# Mutating a nanobody against a MYND-type domain-containing protein

The target was a MYND-type domain-containing protein from Aureoumbra lagunensis.

Target sequence: MQDDADAQCNLGYCYYNGHGVEQSYETALEFYRRAADKTSMYRDSFIECYIAGCGIDAANDIKLYRVLDRKARGGCRHAREYLREKASTNAQAAYRFSRYLRSQGDALAQEYFDRARNMGLDNLRNFPICASCGNVGLDVSLCGRCRRKYFCGPACIQKAWQVHRHECSRS

Starting nanobody, numbered sequentially rather than by an antibody scheme: DVQLVESGGGLVQPGGSLRLSCAASESIISIPVMAWYRQGPGEQRELVAVITLRGFTNYADSVKGRFTISRDNAKNMVYLLMSNLRPEDTAVYYCNRAGQDPWGQGTQVTVSS

Computed backbone of the complex, before any changes:
Amino acid sequence: MQDDADAQCNLGYCYYNGHGVEQSYETALEFYRRAADKTSMYRDSFIECYIAGCGIDAANDIKLYRVLDRKARGGCRHAREYLREKASTNAQAAYRFSRYLRSQGDALAQEYFDRARNMGLDNLRNFPICASCGNVGLDVSLCGRCRRKYFCGPACIQKAWQVHRHECSRS
Amino acid sequence: DVQLVESGGGLVQPGGSLRLSCAASESIISIPVMAWYRQGPGEQRELVAVITLRGFTNYADSVKGRFTISRDNAKNMVYLLMSNLRPEDTAVYYCNRAGQDPWGQGTQVTVSS
């Protein structure tokens, strides 16, 4: 019996190349996604089609994992699982997965952040930390008024305001 | 149609290694997905390993960490390096482009306990 996932992958191939149909990368991507939905064996076929459509060089780890982090935050479980798997062997993937997990409130975010640092991603040494909730990474910003403390956003500033207001000055 | 010829199978002891080869009759640089399948006695063919044009790989859980798929687009070759072989890996192994006809003859791998 022909595997249904194989059939979806072959349709992706046909639309990718225009074999017997009008060529369409968008349609190819949808069929590759359906194949990946049926079996994780085709997950990376979908990922490759996606990044090819974005014009991303697969060797550019920073851009690759940044784009996949955004895709995962948009609800794509294939991008999430790709990041999780690569996080065991690639420092940039571990860093981006840590940020994804932080955005989801997942307690494992710190473990993956530390993993990225231990793999030698040295530019993480002085990452800012939210003064309210302890969130770590590039998702935090300086207080717009005093520019001395980092916060995830207004909710975190509000929670810390009883303490922060006494130290928040424009100098 | 692309003709695929598998080779490199044989009889090995548990824990042993084999490298399977798949020679394609035509260029594979335009084929986004190549795969290895296996079929044990009385079983349906199952997908074992997948490799994309850019070298992204996926594996069945039963072989993850033990098998490595690779492709050499310039030589029109796909390989499966199998290590730490177990009796349950005994099967005819097929190379294919995501389950599309025609299939090759396959190559027999037998892991004797």

All structures and outcomes described here came from prediction, and none from measurement.

1. The first variant changed F to W at position 56, in the nanobody's CDR2. F56 lay against target residues D44, I47, E48, I51, A58 and Y82. Computed binding went down sharply, and the starting design remained the current lead. The variant could not be placed on the target with confidence. A site that accommodated a phenyl ring may have had too little room for the larger indole of tryptophan.

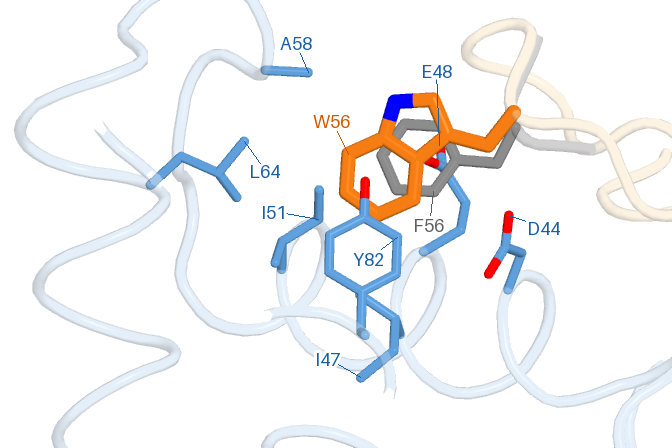
F to W at position 56 near target D44, I47, E48, I51 and Y82, with the old side chain in gray, the new one in orange and target residues in blue. Only one of the repeated predictions is pictured each time, with dashes for its possible hydrogen bonds; the discussion ignores those that don't recur across predictions.

2. Another CDR2 mutation, Y to I at position 59, replaced a residue that only grazed target M41. It was predicted to be beneficial, and the variant became the current lead. I59 was just as marginal a contact, but the neighboring nanobody residue A60 now packed against M41. The benefit may therefore have been indirect, with isoleucine helping this stretch of the chain settle against the methionine.

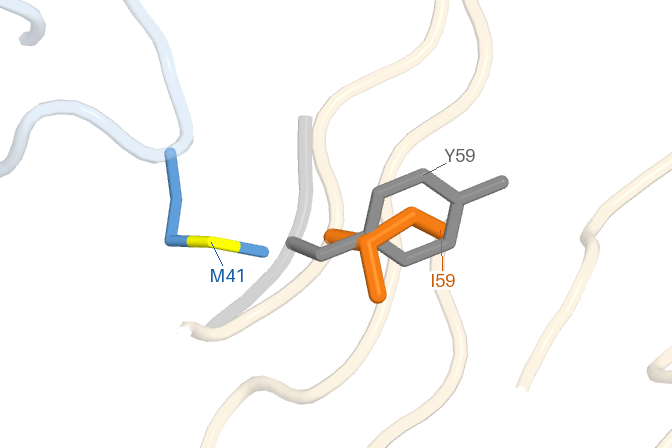
Y to I at position 59, shown with target M41.

3. This variant combined P to F at position 32, in CDR1, with N to G at position 58, in CDR2. P32 rested on target Y13 and Y16. N58 packed against target M41 and D44 and hydrogen-bonded to both the side chain and the backbone of D44. The variant ranked far lower than the current lead and was discarded. No reliable binding geometry emerged. Glycine could not make the side-chain contacts of N58, and phenylalanine might have crowded the tyrosines, but this comparison could not separate the effects.

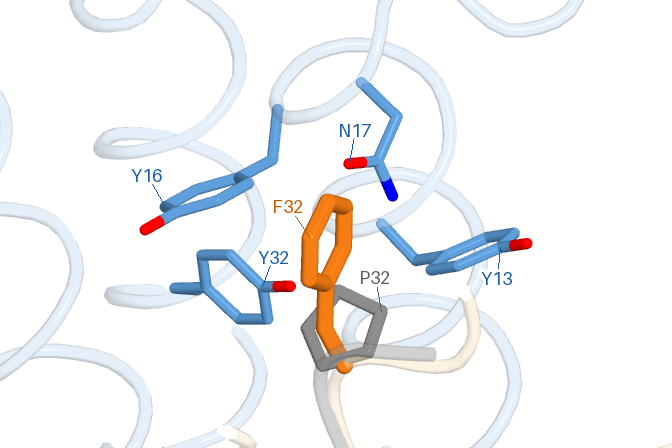
P to F at position 32, overlaid on the earlier design's pose, with target Y13, Y16, N17 and Y32.

4. Two adjacent CDR2 residues were mutated together: F to I at position 56 and T to D at position 57. In the current lead, F56 contacted target D44, I47, I51, A58 and Y82, while T57 only brushed D44. The pair was predicted to be strongly deleterious and was not kept. Its position on the target was uncertain. Isoleucine may have filled the phenylalanine site poorly, and the new aspartate may have been repelled by target D44. Neither mutation was tested alone.

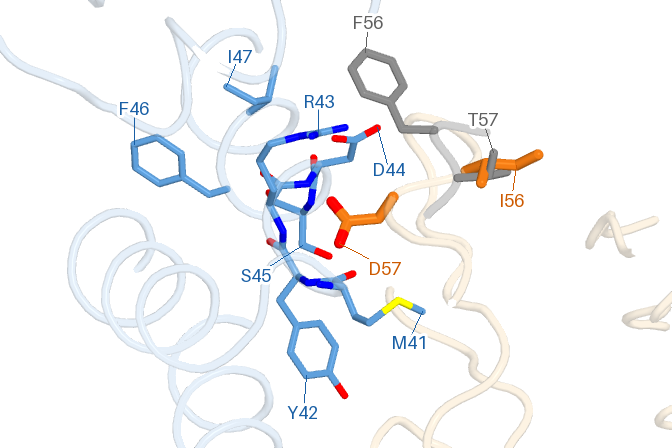
F to I at position 56 and T to D at position 57, overlaid on the earlier design's pose, with target M41 through I47.

5. The mutation T to S at position 52, in CDR2, was paired with I to Y at position 59, which restored the starting residue. T52 packed against target S45 and E48 and hydrogen-bonded to E48, whereas I59 hardly reached target M41. Computed binding fell steeply, so the current lead stood. S52 kept the hydrogen bond but lost the packing, and Y59 again only grazed M41. Nanobody F56 lost contact with target A58, as did nanobody A60 with M41, although nanobody R97 gained packing on target Y13. Threonine's methyl group probably mattered, but the reversal at position 59 could also have contributed.

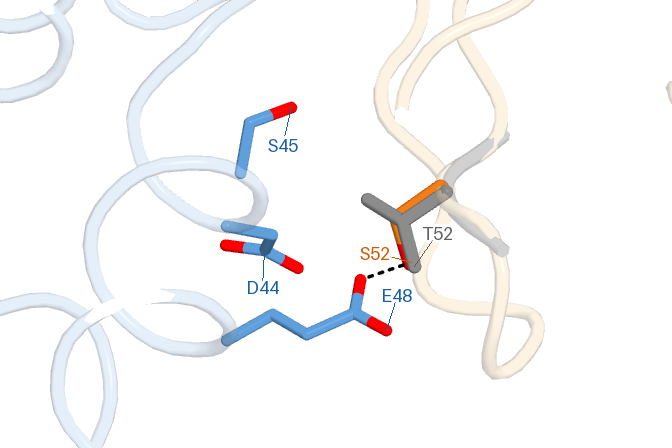
T to S at position 52, shown with target D44, S45 and E48.

6. The mutation N to G at position 58 was then made alone. The asparagine sat against target M41 and D44, with hydrogen bonds to the side chain and backbone of D44. This variant ranked far below the current lead and was dropped. It had no well-defined placement, suggesting that the asparagine amide anchored CDR2 to the target, although glycine might also have loosened the strand. This mutation was enough to account for the result of variant 3, leaving the effect of phenylalanine at position 32 unknown.

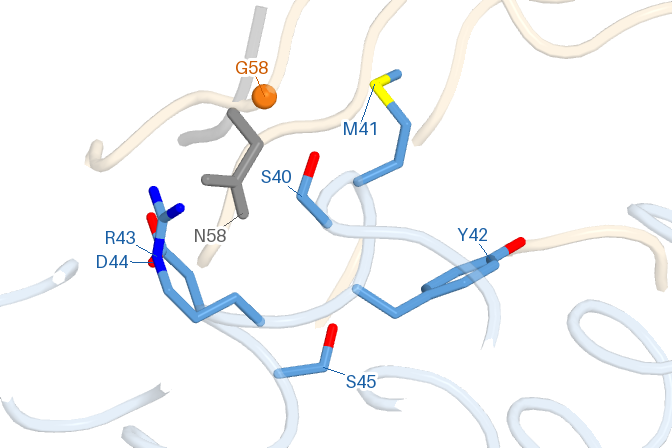
N to G at position 58, shown with target S40 through S45.

7. In CDR3, R to M at position 97 replaced a residue that made only glancing contact with target N10. The mutation was predicted to be neutral, and the current lead kept its arginine. M97 was equally peripheral, while nanobody Q100 gained a hydrogen bond to N10. In this background, the positive charge at position 97 appeared to contribute little.

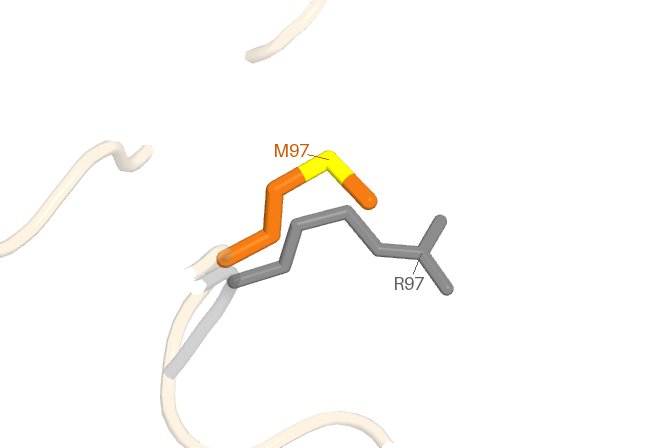
R to M at position 97, with no target residue close enough to be drawn.

8. Further along CDR3, Q to Y at position 100 altered another residue that scarcely touched target N10. Computed binding stayed about the same, and the mutation was not adopted. The tyrosine did pack against N10, but an aromatic ring on a small polar side chain, probably at the edge of the interface, seemed to offer little.

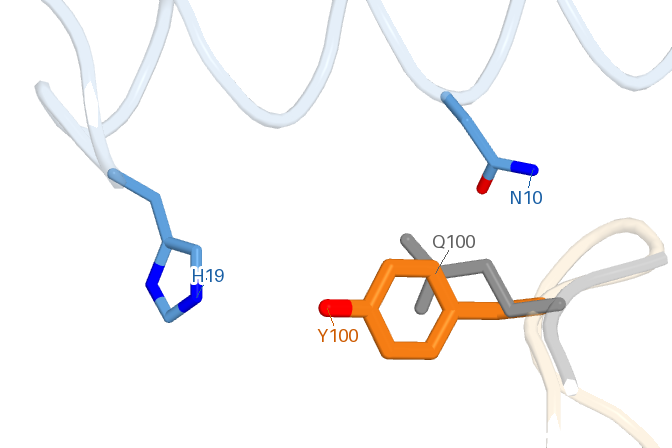
Q to Y at position 100, shown with target N10 and H19.

9. The next mutation was V to F at position 50, in CDR2, where the valine packed against target M41 and Y42. It was predicted to be highly deleterious, leaving the current lead in place. The modelled complex no longer had a dependable arrangement. Both side chains are hydrophobic, so size and shape were the likely problem: a phenyl ring may not have fitted where valine already met the target.

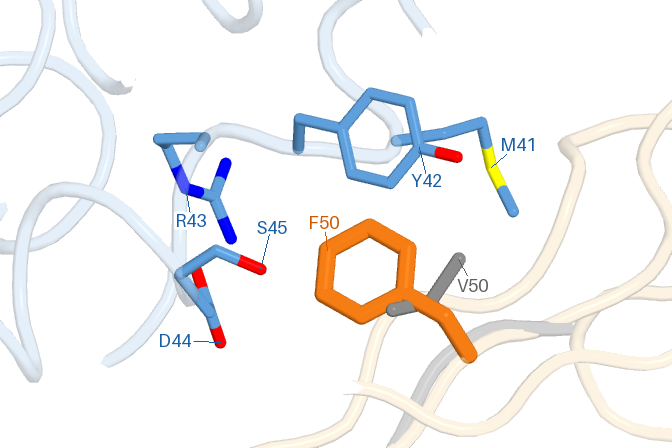
V to F at position 50, overlaid on the earlier design's pose, with target M41 through S45.

10. This variant carried T to Y at position 52 and L to R at position 53, both in CDR2. T52 packed against target S45 and E48 and hydrogen-bonded to E48, which L53 touched only lightly. Computed binding dropped by a large margin, and neither mutation was retained. The variant could not be docked convincingly. Arginine might have complemented the glutamate, while tyrosine may have been too bulky for the threonine site, but their separate effects were unresolved.

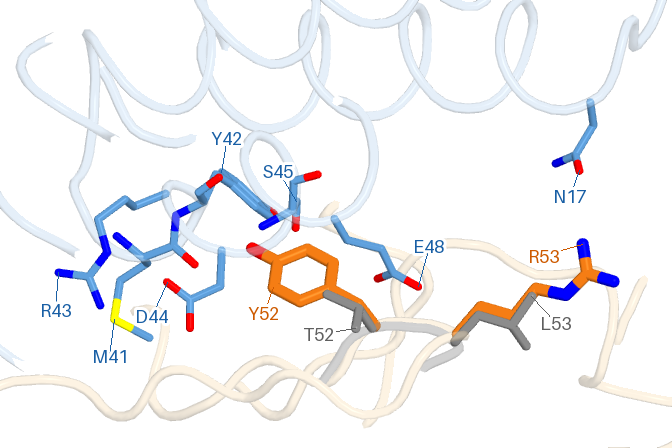
T to Y at position 52 and L to R at position 53, overlaid on the earlier design's pose, with target residues including D44, S45 and E48.

11. The mutation A to P at position 98 lay in CDR3. A98 packed against target C9 and Y42 and formed a backbone hydrogen bond to target N10. The variant ranked higher and took over as the current lead. P98 lost the hydrogen bond but packed against target D6 as well as C9 and Y42, and nanobody R97 now lay against target Y13. Proline restricts the backbone, so it may have held the loop in a favorable shape while its ring covered more of the target helix.

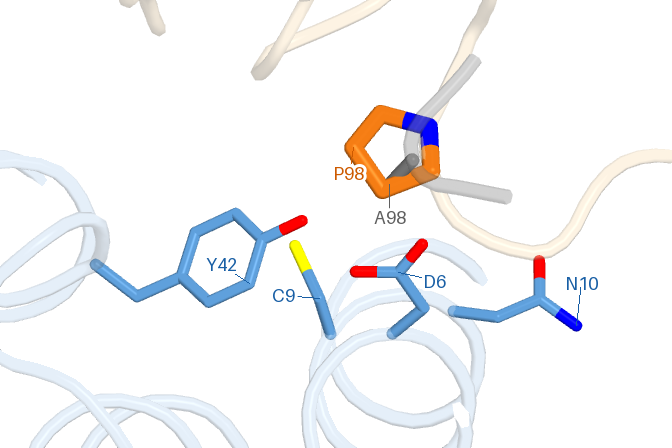
A to P at position 98, shown with target D6, C9, N10 and Y42.

12. Next to the new proline, G to N at position 99 added a side chain where the nanobody had only skimmed target D6 and N10. Computed binding went down, and the glycine was kept. N99 packed against target D6, A7 and N10, so a loss of contact did not explain the result. The loop may have needed a backbone conformation that glycine adopts more easily.

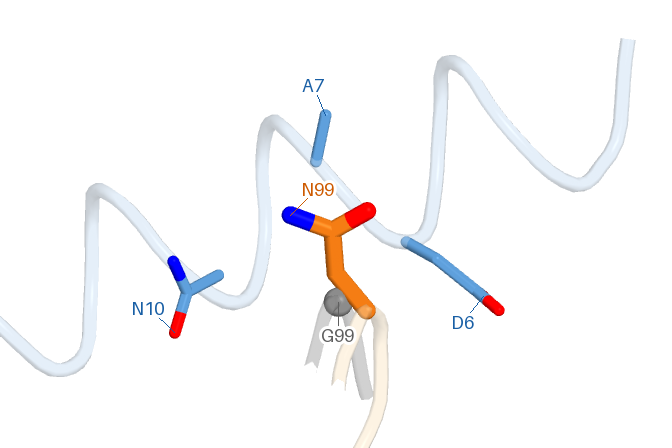
G to N at position 99, shown with target D6, A7 and N10.

13. In CDR2, R to W at position 54 exchanged a charged residue for an aromatic one. R54 packed against target E48 and A52 and hydrogen-bonded to the backbone of target I56, while its own backbone bonded to E48. The variant ranked about level with the current lead and did not replace it. W54 kept the backbone bond to E48, lost the bond to I56, and packed against target E48, I51, A52 and A58. Nanobody F56 also gained contact with E48. The added hydrophobic packing may have roughly offset the lost polar interaction.

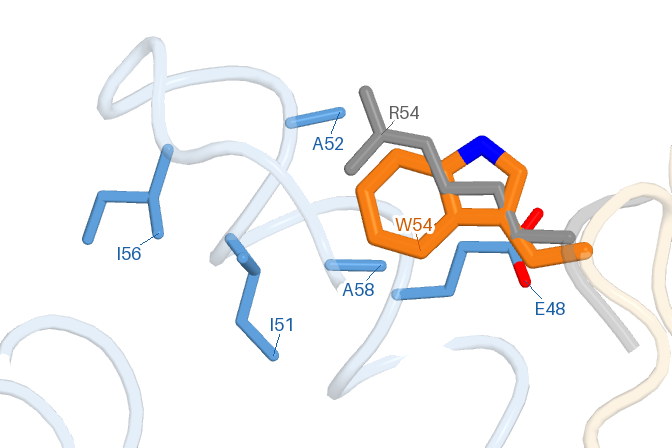
R to W at position 54, shown with target E48, I51, A52, I56 and A58.

14. The mutation Q to M at position 100 changed a CDR3 residue that had no consistent contact with the target in the current lead. It was predicted to be neutral and was not carried forward. Methionine made no stable contact either. Together with variant 8, this suggested a tolerant position with little role in the interface.

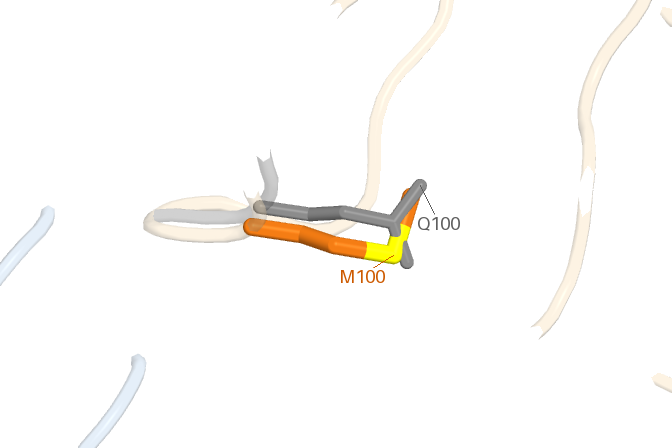
Q to M at position 100, with no target residue close enough to be drawn.

15. The mutation R to Y at position 97 was made in CDR3, where R97 now both packed against and hydrogen-bonded to target Y13. The variant ranked lower, so arginine stayed. Y97 made no persistent contact with the target, and losing the Y13 interaction was the likely cost. Methionine had been tolerated here in variant 7, but that was before P98 was introduced, when R97 was barely engaged. The value of a residue could thus depend on its neighbors.

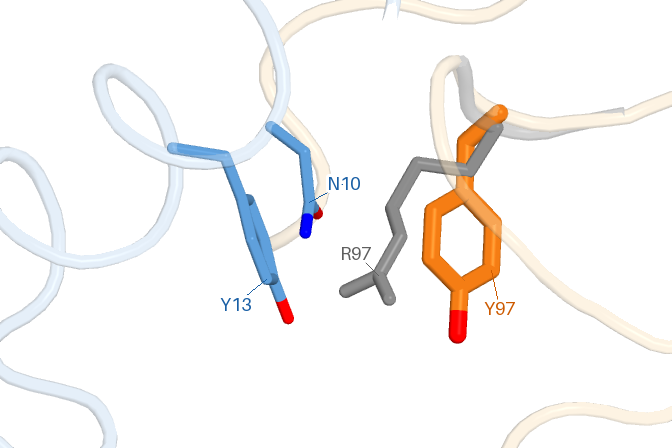
R to Y at position 97, shown with target N10 and Y13.

16. This variant combined P to Q at position 32, in CDR1, with R to W at position 54, in CDR2. P32 lay against target Y13 and Y16. R54 packed against target E48 and A52 and hydrogen-bonded to E48 and the backbone of target I56. Computed binding went up, making this variant the current lead. Q32 gave up Y13, kept its packing on Y16 and gained a hydrogen bond to target N17. W54 and F56 made the contacts seen in variant 13. Because W54 alone had been neutral, the glutamine probably supplied the gain by reaching a polar partner, although it may have needed the tryptophan to do so.

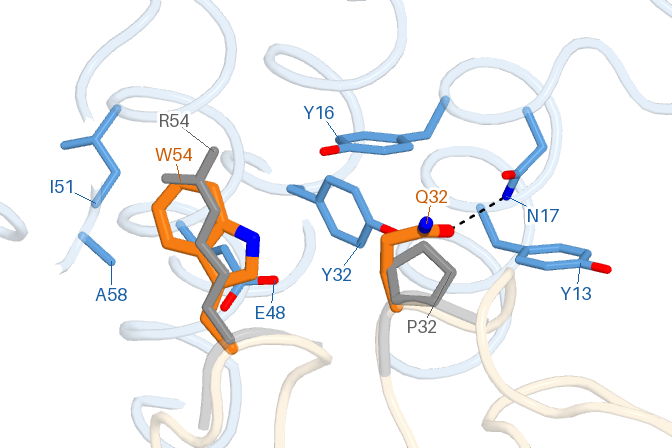
P to Q at position 32 and R to W at position 54, shown with target Y13, Y16, N17, Y32, E48, I51 and A58.

Variant 16 was the best design overall. It carried Q32, W54, I59 and P98, ranked far higher than the starting nanobody and had a confidently predicted interface.

Final sequence: DVQLVESGGGLVQPGGSLRLSCAASESIISIQVMAWYRQGPGEQRELVAVITLWGFTNIADSVKGRFTISRDNAKNMVYLLMSNLRPEDTAVYYCNRPGQDPWGQGTQVTVSS

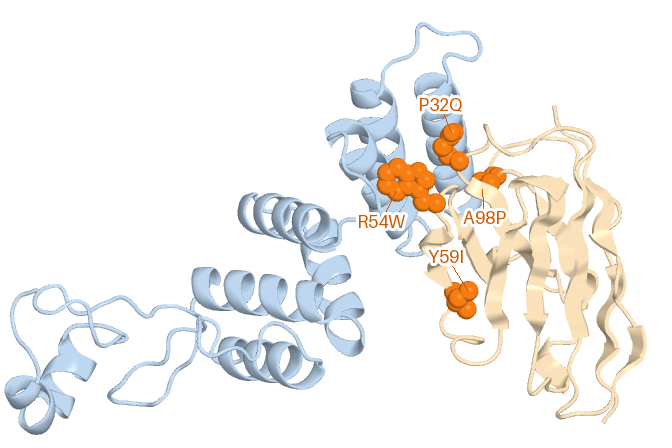
The final complex, with the target in pale blue, the nanobody in pale orange and the side chains that differ from the start as orange spheres.

Against this target, the predictions favored a closely fitted CDR2 over the surface from target M41 to A52. They favored a compact hydrophobic valine at nanobody position 50 against M41 and Y42, threonine at 52 to pack and hydrogen-bond with E48, phenylalanine at 56 against D44, E48, I51 and Y82, and asparagine at 58 to hydrogen-bond with D44. Position 54 accepted arginine or tryptophan, and isoleucine was preferred to tyrosine at 59.

Along the target helix from D6 to N17, the predictions favored proline at nanobody position 98, followed by glycine, with arginine at 97 reaching Y13. Glutamine at 32, alongside W54, provided a polar partner for target N17. Nanobody V33, Y37 and L47 also contacted the target but were never varied, while position 100 tolerated both substitutions tried.

The predictions argued against larger aromatic side chains at nanobody positions 50 and 56, glycine at 58, asparagine at 99, and tyrosine at 97 beside P98. Changes at 52 also called for caution, although they were tested only in pairs. Extra contact alone did not reliably raise computed binding.